Building a Heavy- and Light-Chain Interface on Connector Enhancer of Kinase Suppressor of Ras 1

The target is human connector enhancer of kinase suppressor of ras 1, a scaffold protein associated with Ras signalling. The site considered here poses a mixed chemical problem. Helical residues of the target, among them Asn44, Gln47, Ser52, Ala55 and Leu56, present a surface that is partly nonpolar and partly polar. Around it lie acidic residues (Asp32, Glu36, Asp37) and basic ones (Arg24, Lys43, Arg59). A binder must therefore bury nonpolar side chains while placing each charge beside an opposite one. Structures and binding outcomes alike are computed here; none has been measured.

Target sequence: GSSGSSGMEPVETWTPGKVATWLRGLDDSLQDYPFEDWQLPGKNLLQLCPQSLEALAVRSLGHQELILGGVEQLQALSSRLQTENSGPSSG

The binder is an antibody Fv, with residues numbered sequentially along each chain.

Starting design, heavy and light chains: VH: QVQLQQSGPGLVKPSQTLSLTCAISGDSISSLGVFWNWIRQSPSRGLEWLGRIQYLFDWLNDYALSVKSRITINPDTSKNQFSLQLNSVTPEDTAVYYCARTTPELDSYPVIWGQGTLVTVSS VL: DIQMTQSPSSLSASVGDRVTITCRASQTISSYLAWYQQKPGKAPKLLIYAASTLQSGVPSRFSGSGSGTDFTLTISSLQPEDFATYYCQQYYSGLTFGQGTKVEIK

Co-folded model of the target and the binder:
Amino acid sequence: GSSGSSGMEPVETWTPGKVATWLRGLDDSLQDYPFEDWQLPGKNLLQLCPQSLEALAVRSLGHQELILGGVEQLQALSSRLQTENSGPSSG
Amino acid sequence: QVQLQQSGPGLVKPSQTLSLTCAISGDSISSLGVFWNWIRQSPSRGLEWLGRIQYLFDWLNDYALSVKSRITINPDTSKNQFSLQLNSVTPEDTAVYYCARTTPELDSYPVIWGQGTLVTVSS
Amino acid sequence: DIQMTQSPSSLSASVGDRVTITCRASQTISSYLAWYQQKPGKAPKLLIYAASTLQSGVPSRFSGSGSGTDFTLTISSLQPEDFATYYCQQYYSGLTFGQGTKVEIK
């Protein structure tokens, strides 16, 4: 079950619809991509890389940078929420 | 040069499962983002897309609403092929079935079709 | 699924006529539209993709236009070998085809 987080669902639980909405909010230059057709759930959003973006026909380096920059922020947040309990008090 | 070679029985009895295979040469079924489709054609319904699979980080399927309850498309990576299973067939499923390779590219639409397989659903 | 409505379902025309076939999508598909020609007993042949880009080897009498939801295939001067059924097909989300337009030579 959920562990006391408030306000935001974990990205890896995002539906493809929520992922598509998030992608459309990154920048107006991305508006013609068929994000809804990608059917990409949040867990796979976090795994995007240049090769997978090329495969999705995102070939503009600027567009890749917009998407990957956003994903890097999500990855960093997701990773910190899962690993912040590693205090050194027990060796 | 990518080629698609279809195989499977041409006669299926009503209520049984239609099963076809598409073998790929010149490309890998696991090529990132490539769509592997099944399409059929009958005199009464014309060309009808049934569904597709795609590999990115995981296998993703997308099935036409008209057949979604009865269809399965599976990869077989060890044999570099993909299959169509259509359950509970009726004579209205009689058609020429095609596999096809497509990509999401707007500016280049390199569609490649298999040779087609006539499947007749009849007692 | 995005529905593609093609019009007319059939037509008869004479060699040399200008023929126009239309296709409407149930939602915007930008320019993700292809046109195919199919002759009896043969697989469909791609004519046009990206709404207006002619496939290599296709005669210049074929042209496509439109974007968004409304698209047109035009044959500027119908030839005897153009007797066929024509299909539009979107590739924005999934793949869906129009019902086809049978072109018959008078």

In the starting model, heavy Phe57 and Leu56, both in CDR-H2, cover the target's helical surface, and heavy Leu32 in CDR-H1 lies against target Gln51. Heavy Arg52 forms a salt bridge with target Asp37, and heavy Glu105 forms one with target Arg59. Light Tyr32 and Tyr92 rest on target Pro34, while the backbone of light Gly94 hydrogen-bonds to target Asp37. Each design below is compared with the working design, the best found up to that point.

1. The first design carries three edits: isoleucine in place of heavy Leu106, aspartate in place of heavy Ser108, and asparagine in place of light Ser30. Our calculations indicate that together they favor complex formation with the target, a plain gain. Light residue 30, in CDR-L1, only grazes target Asp32 as serine; as asparagine it lies against that residue and hydrogen-bonds to its backbone. The larger polar side chain probably helps here, but the two CDR-H3 edits make no steady contact, and the edits' shares cannot be separated. All three are carried forward.

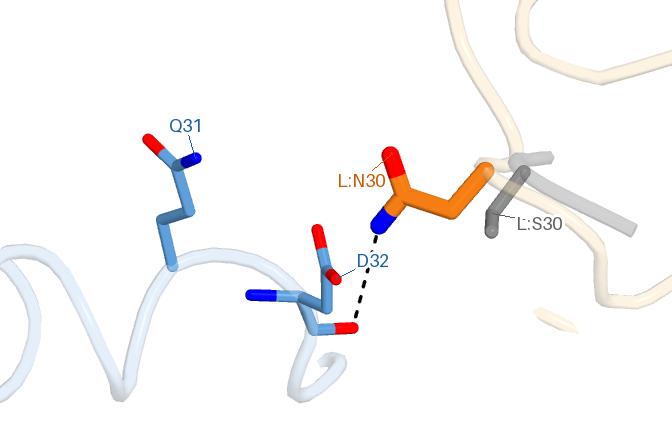
Close-up of asparagine in place of light Ser30, with the old side chain in gray, the new one in orange and target residues Gln31 and Asp32 in blue. Only one of the repeated predictions is pictured each time, with dashes for its possible hydrogen bonds; only those that persist from model to model count as bonds in the text.

2. The next design places alanine in place of heavy Gly33, in CDR-H1, and lysine in place of heavy Leu56, in CDR-H2. Predicted affinity for this double variant goes down by a large margin. In the working design, Gly33 sits at the edge of target Ala55 and heavy Leu56 packs against the target's own Leu56. The variant yields no trustworthy placement, so its new contacts cannot be read. A charged lysine is plausibly a poor partner for a leucine, though the alanine may share the blame. The working design stands.

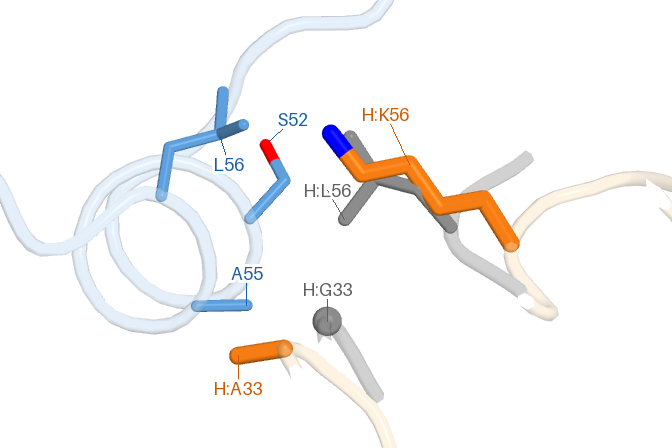
Close-up of lysine in place of heavy Leu56 and alanine in place of heavy Gly33, laid onto the earlier design's pose, with target residues Ser52, Ala55 and Leu56.

3. Here glutamate comes in place of heavy Leu32, in CDR-H1, and leucine in place of heavy Phe57, in CDR-H2. With both edits in place, the target is predicted to be engaged far worse than by the working design. Leu32 had packed on target Ala55, and Phe57 had covered target Leu40, Asn44, Gln47, Leu48 and Ser52. The model gives no reliable pose for the replacements. Glutamate brings charge to a nonpolar contact and leucine lacks the aromatic ring; either could plausibly contribute. Neither edit is kept.

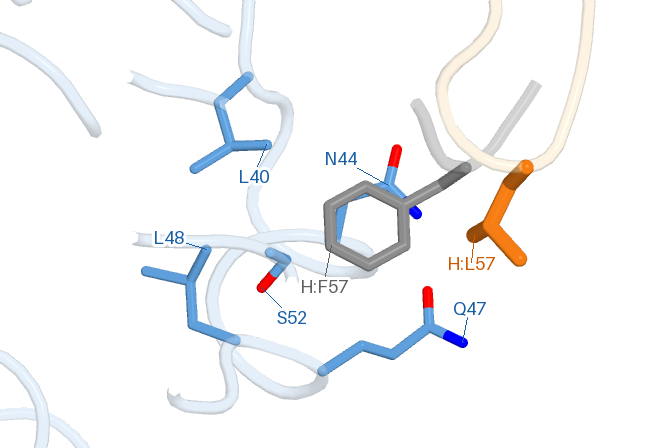
Close-up of leucine in place of heavy Phe57, laid onto the earlier design's pose, with target residues Leu40, Asn44, Gln47, Leu48 and Ser52.

4. A single edit in CDR-H3 follows: serine in place of heavy Glu105. Binding of the target by this binder after the edit is predicted to deteriorate sharply. Glu105 packs on target Ala57 and Arg59 and forms a salt bridge with the arginine. Serine carries no charge, so the loss of that ionic pairing is a likely reason, although the variant's own arrangement is too uncertain to inspect. Glu105 stays in the working design.

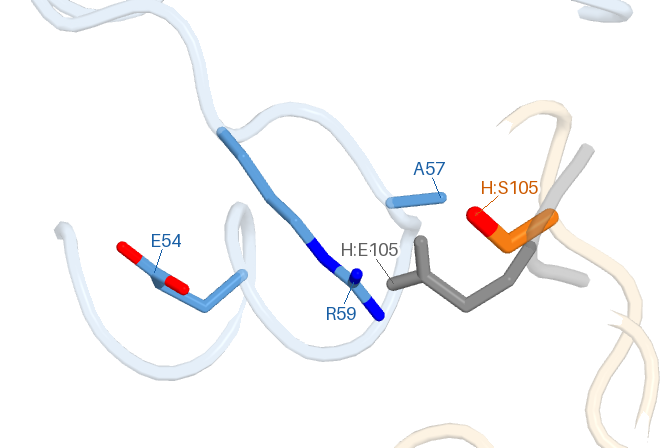
Close-up of serine in place of heavy Glu105, with target residues Glu54, Ala57 and Arg59.

5. This design has isoleucine in place of heavy Thr102, also in CDR-H3. In our computational screen, the edit is predicted to strengthen binding, again by a plain margin. The contacts do not explain why. Residue 102 has no steady target contact before or after, and the new model even loses the packing of heavy Pro104 on target Leu56 and Ala57, along with the salt bridge between heavy Glu105 and target Arg59. Isoleucine 102 joins the working design.

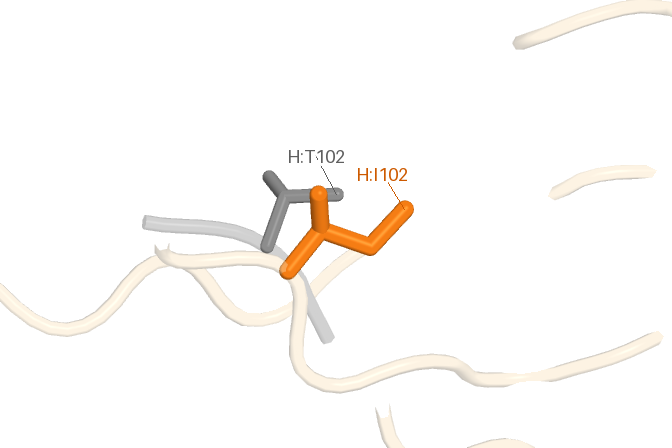
Close-up of isoleucine in place of heavy Thr102, where no target residue is close enough to be drawn.

6. Attention moves to the light chain, with aspartate in place of Tyr92 in CDR-L3. Our calculations indicate that this edit strongly disfavors complex formation with the target. The tyrosine hydrogen-bonds to target Arg24 and packs on target Pro34. Aspartate might seem suited to the arginine, but it has no aromatic ring to lay on the proline, which may be why it fails. Its modelled position is not dependable. Tyr92 is retained.

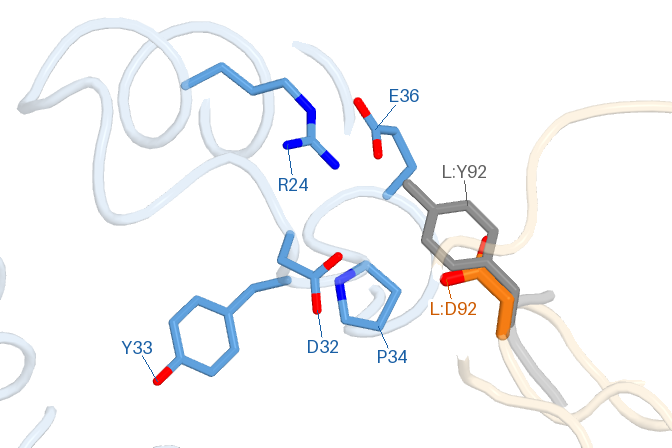
Close-up of aspartate in place of light Tyr92, laid onto the earlier design's pose, with target residues Arg24, Asp32, Tyr33, Pro34 and Glu36.

7. Two positions along the same loop, aspartate is placed in place of light Gly94. Predicted affinity for this variant goes down, and the drop is large. The backbone of Gly94 hydrogen-bonds to target Asp37. An aspartate side chain adds negative charge beside that acidic residue, so repulsion is a reasonable inference, though no confident structure is available to confirm it. The glycine remains.

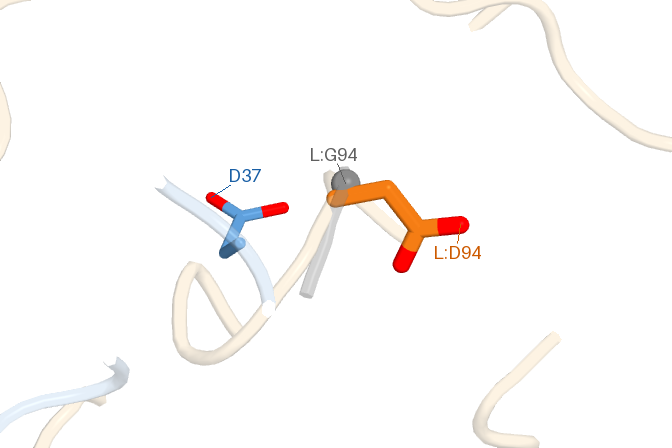
Close-up of aspartate in place of light Gly94, laid onto the earlier design's pose, with target residue Asp37.

8. Two heavy-chain edits are combined: isoleucine in place of Leu60, in CDR-H2, and serine in place of Glu105, in CDR-H3. With them in place, the target is predicted to be engaged better than by the working design. Residue 60 goes from grazing target Trp38 and Gln39 to packing on Gln39. At 105, a backbone hydrogen bond from glutamate to target Arg59 gives way to a hydrogen bond from serine. Heavy Asp107 and Asp108 now form salt bridges with Arg59, and heavy Asp58 forms one with target Lys43, while light Asn30 loses its packing on target Asp32. The same serine did badly in design 4, before isoleucine 102 was present; the new acidic partners for Arg59 may compensate for the lost glutamate, but the pair of edits cannot be untangled. Both are carried forward.

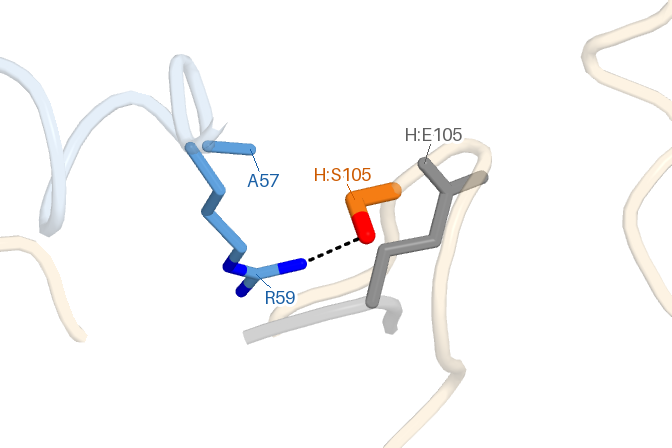
Close-up of serine in place of heavy Glu105, with target residues Ala57 and Arg59.

9. Three edits arrive together: glutamine in place of heavy Phe57, serine in place of heavy Asn61 and lysine in place of light Tyr92. Binding of the target by this binder after these edits is predicted to deteriorate greatly. Phe57 covers the Leu40, Asn44, Gln47, Leu48 and Ser52 surface of the target, Asn61 in CDR-H2 lies only at the margin of target Gln39, and Tyr92 contacts Arg24 and Pro34. Lysine would bring positive charge towards target Arg24, one plausible fault among several. No interpretable pose results, and nothing is kept.

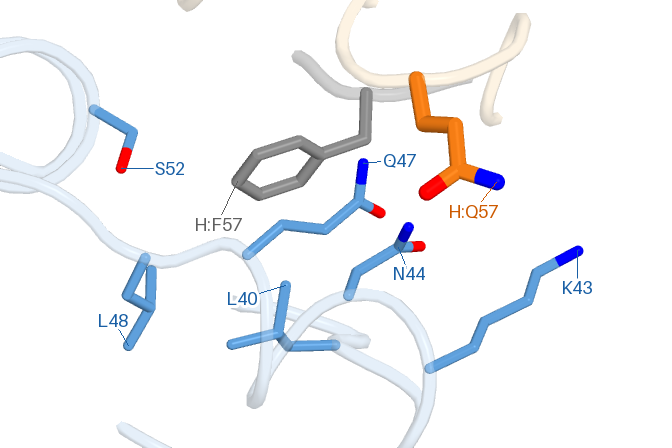
Close-up of glutamine in place of heavy Phe57, laid onto the earlier design's pose, with target residues Leu40, Lys43, Asn44, Gln47, Leu48 and Ser52.

10. Serine in place of heavy Asp58, in CDR-H2, is paired with tyrosine in place of light Ser93, in CDR-L3. In our computational screen, this pair is predicted to weaken binding severely. Asp58 holds a salt bridge with target Lys43, which uncharged serine cannot form; light Ser93 has only a marginal contact with target Asp37. Loss of the ionic pair is a likely factor, but the bulkier tyrosine could matter too. The working design is unchanged.

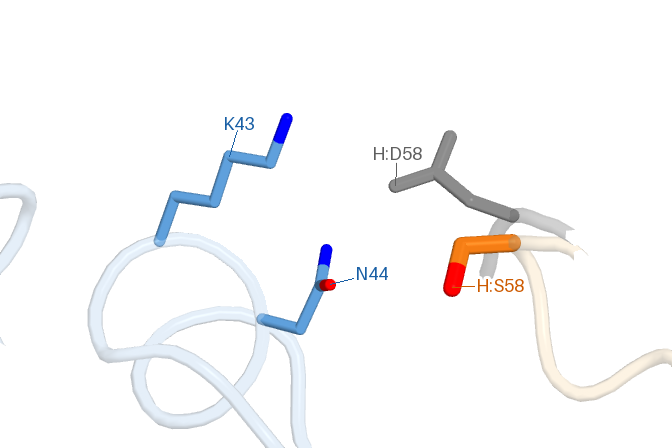
Close-up of serine in place of heavy Asp58, laid onto the earlier design's pose, with target residues Lys43 and Asn44.

11. Asparagine now stands in place of heavy Leu32, in CDR-H1, and valine in place of heavy Gln54, in CDR-H2. Our calculations indicate that the two edits strongly disfavor complex formation with the target. Leu32 packs on target Gln51 and Ala55; in the new model the binder sits differently, and Asn32 merely grazes target Thr21 and Trp22. Residue 54 has no steady contact in either model. Asparagine's polarity may suit the original nonpolar contact poorly. Both edits are dropped.

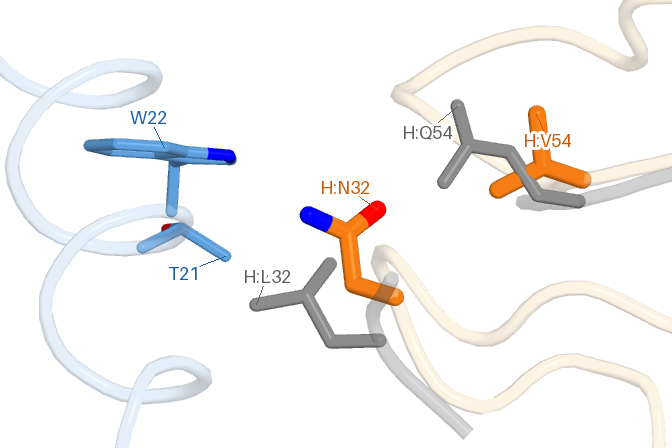
Close-up of asparagine in place of heavy Leu32 and valine in place of heavy Gln54, with the old binder laid onto the new pose and target residues Thr21 and Trp22.

12. This design combines histidine in place of heavy Phe57 with aspartate in place of light Tyr92. Predicted affinity for the double variant goes down, once more by a wide margin. The edits alter the broad Phe57 contact on the target's helices and the Tyr92 contact with target Arg24 and Pro34. Histidine is aromatic but more polar than phenylalanine, which may count against it; the aspartate already did badly alone in design 6. No settled pose emerges, and both original residues stay.

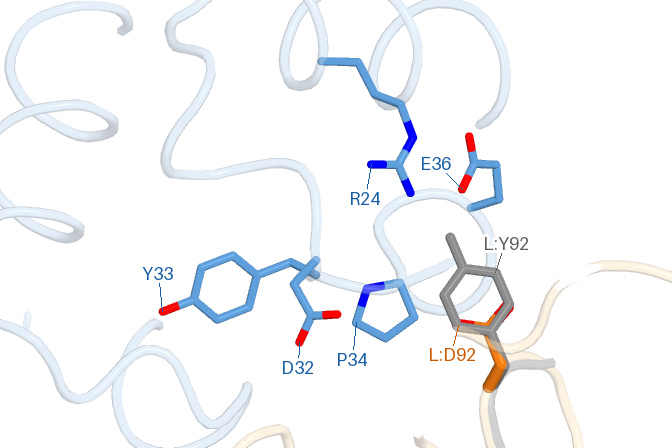
Close-up of aspartate in place of light Tyr92, laid onto the earlier design's pose, with target residues Arg24, Asp32, Tyr33, Pro34 and Glu36.

13. Tyrosine in place of heavy Phe57 is joined by glutamine in place of heavy Asp107, in CDR-H3. With these edits in place, the target is predicted to be engaged far worse than by the working design. Tyrosine keeps the ring but adds a polar hydroxyl, while glutamine removes the charge with which Asp107 pairs with target Arg59. Either change could plausibly hurt, and the unreliable model does not say which dominates. Phe57 and Asp107 remain.

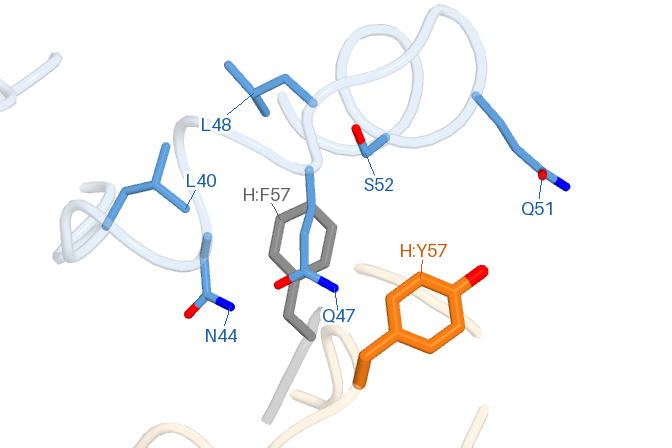
Close-up of tyrosine in place of heavy Phe57, laid onto the earlier design's pose, with target residues Leu40, Asn44, Gln47, Leu48, Gln51 and Ser52.

14. Proline is placed in place of heavy Leu32 and phenylalanine in place of heavy Leu56. Binding of the target by this binder after the two edits is predicted to deteriorate markedly. Leu32 packs on target Gln51 and Ala55, and heavy Leu56 on target Leu56. Both newcomers are nonpolar, so polarity is not the issue; a mismatch of size or shape is possible, but without a credible pose it stays a guess. The two leucines are retained.

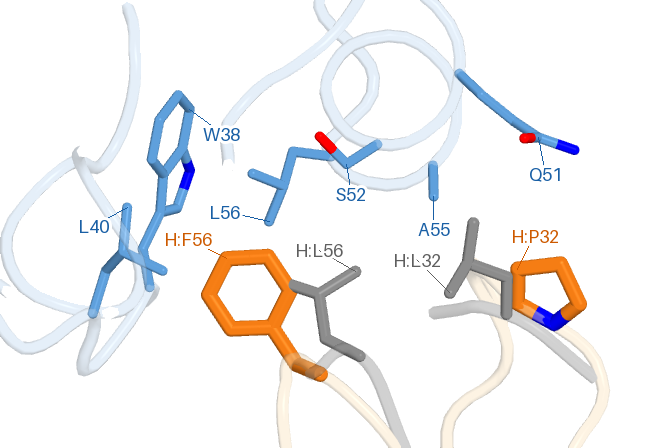
Close-up of phenylalanine in place of heavy Leu56 and proline in place of heavy Leu32, laid onto the earlier design's pose, with target residues Trp38, Leu40, Gln51, Ser52, Ala55 and Leu56.

15. Three heavy-chain edits follow: methionine in place of Gly33, isoleucine in place of Leu56 and phenylalanine in place of Asn61. In our computational screen, the set is predicted to weaken binding by a large amount. Gly33 and Asn61 touch the target only lightly, at Ala55 and Gln39, while heavy Leu56 packs on target Leu56. Two small or modest residues become much bulkier, so crowding is a fair suspicion, but no one edit can be singled out. None is adopted.

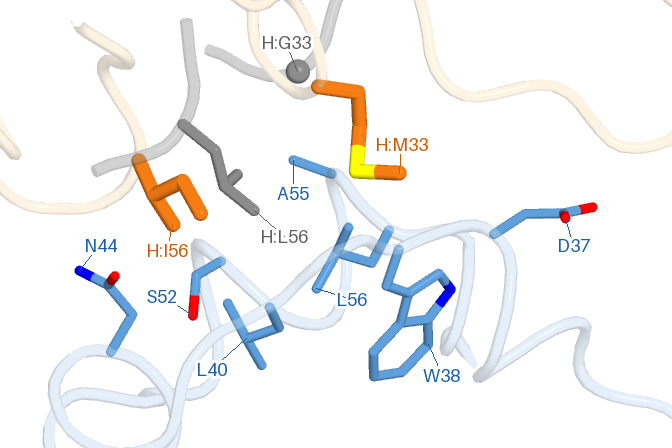
Close-up of isoleucine in place of heavy Leu56 and methionine in place of heavy Gly33, with target residues Asp37, Trp38, Leu40, Asn44, Ser52, Ala55 and Leu56.

16. The last design has one edit, methionine in place of heavy Phe57. Our calculations indicate that it strongly disfavors complex formation with the target. Methionine is nonpolar but not aromatic, and it replaces the ring that rests on target Leu40, Asn44, Gln47, Leu48 and Ser52. With no other edit present, the predicted loss belongs to this position, even though the variant's pose is unclear. Phe57 stays.

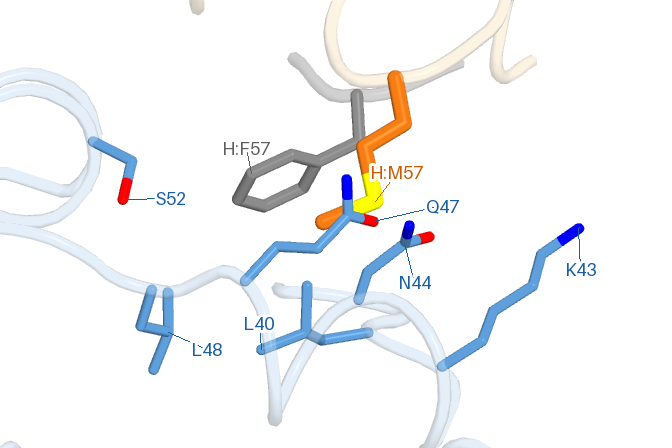
Close-up of methionine in place of heavy Phe57, laid onto the earlier design's pose, with target residues Leu40, Lys43, Asn44, Gln47, Leu48 and Ser52.

The overall best is therefore the working design as it stood after design 8. It carries isoleucine at heavy 60, 102 and 106, serine at heavy 105, aspartate at heavy 108 and asparagine at light 30, and it is predicted to bind far better than the starting design.

Final design, heavy and light chains: VH: QVQLQQSGPGLVKPSQTLSLTCAISGDSISSLGVFWNWIRQSPSRGLEWLGRIQYLFDWINDYALSVKSRITINPDTSKNQFSLQLNSVTPEDTAVYYCARITPSIDDYPVIWGQGTLVTVSS VL: DIQMTQSPSSLSASVGDRVTITCRASQTINSYLAWYQQKPGKAPKLLIYAASTLQSGVPSRFSGSGSGTDFTLTISSLQPEDFATYYCQQYYSGLTFGQGTKVEIK

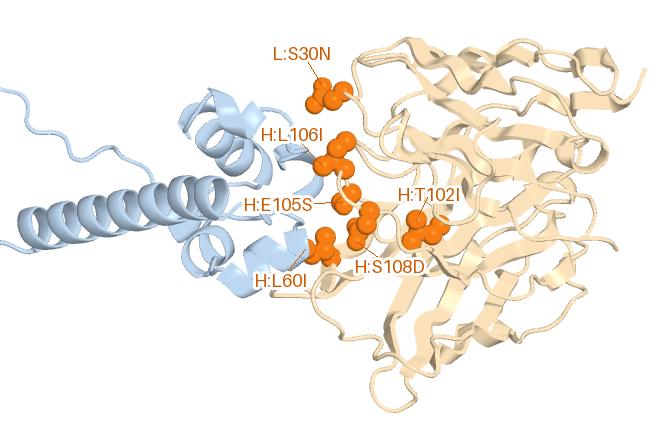
The whole final complex, with the target in pale blue, the binder in pale orange and the side chains that differ from the start as orange spheres.

For this target, the predictions favor a binder built around phenylalanine at heavy 57. Leucine, glutamine, histidine, tyrosine and methionine all fare far worse there, though only methionine was tried alone; neither a nonpolar chain nor an aromatic ring seems sufficient by itself. Leucines at heavy 32 and 56 are also favored for the nonpolar contacts beside it, but every replacement came with another edit, so that advice is less certain. Glycine at heavy 33 is best left alone, with the same caution.

Charges appear to need opposite partners. The predictions favor acidic residues at heavy 107 and 108 facing target Arg59, and at heavy 58 facing target Lys43, although no edit isolates any of them. Heavy Arg52, paired with target Asp37, was never varied; heavy Asp62, close to that same acidic residue, is an untested weakness. Heavy 105 depends on its surroundings: serine is unfavorable in one design and acceptable in a later one.

On the light chain, tyrosine at 92 is favored for target Arg24 and Pro34, and glycine at 94 for its backbone hydrogen bond to target Asp37; aspartate alone is strongly unfavorable at either position. Asparagine at light 30 is a reasonable choice beside target Asp32. Finally, the gain from isoleucine at heavy 102 is a reminder that a residue without target contact can still matter, for reasons the contacts do not reveal.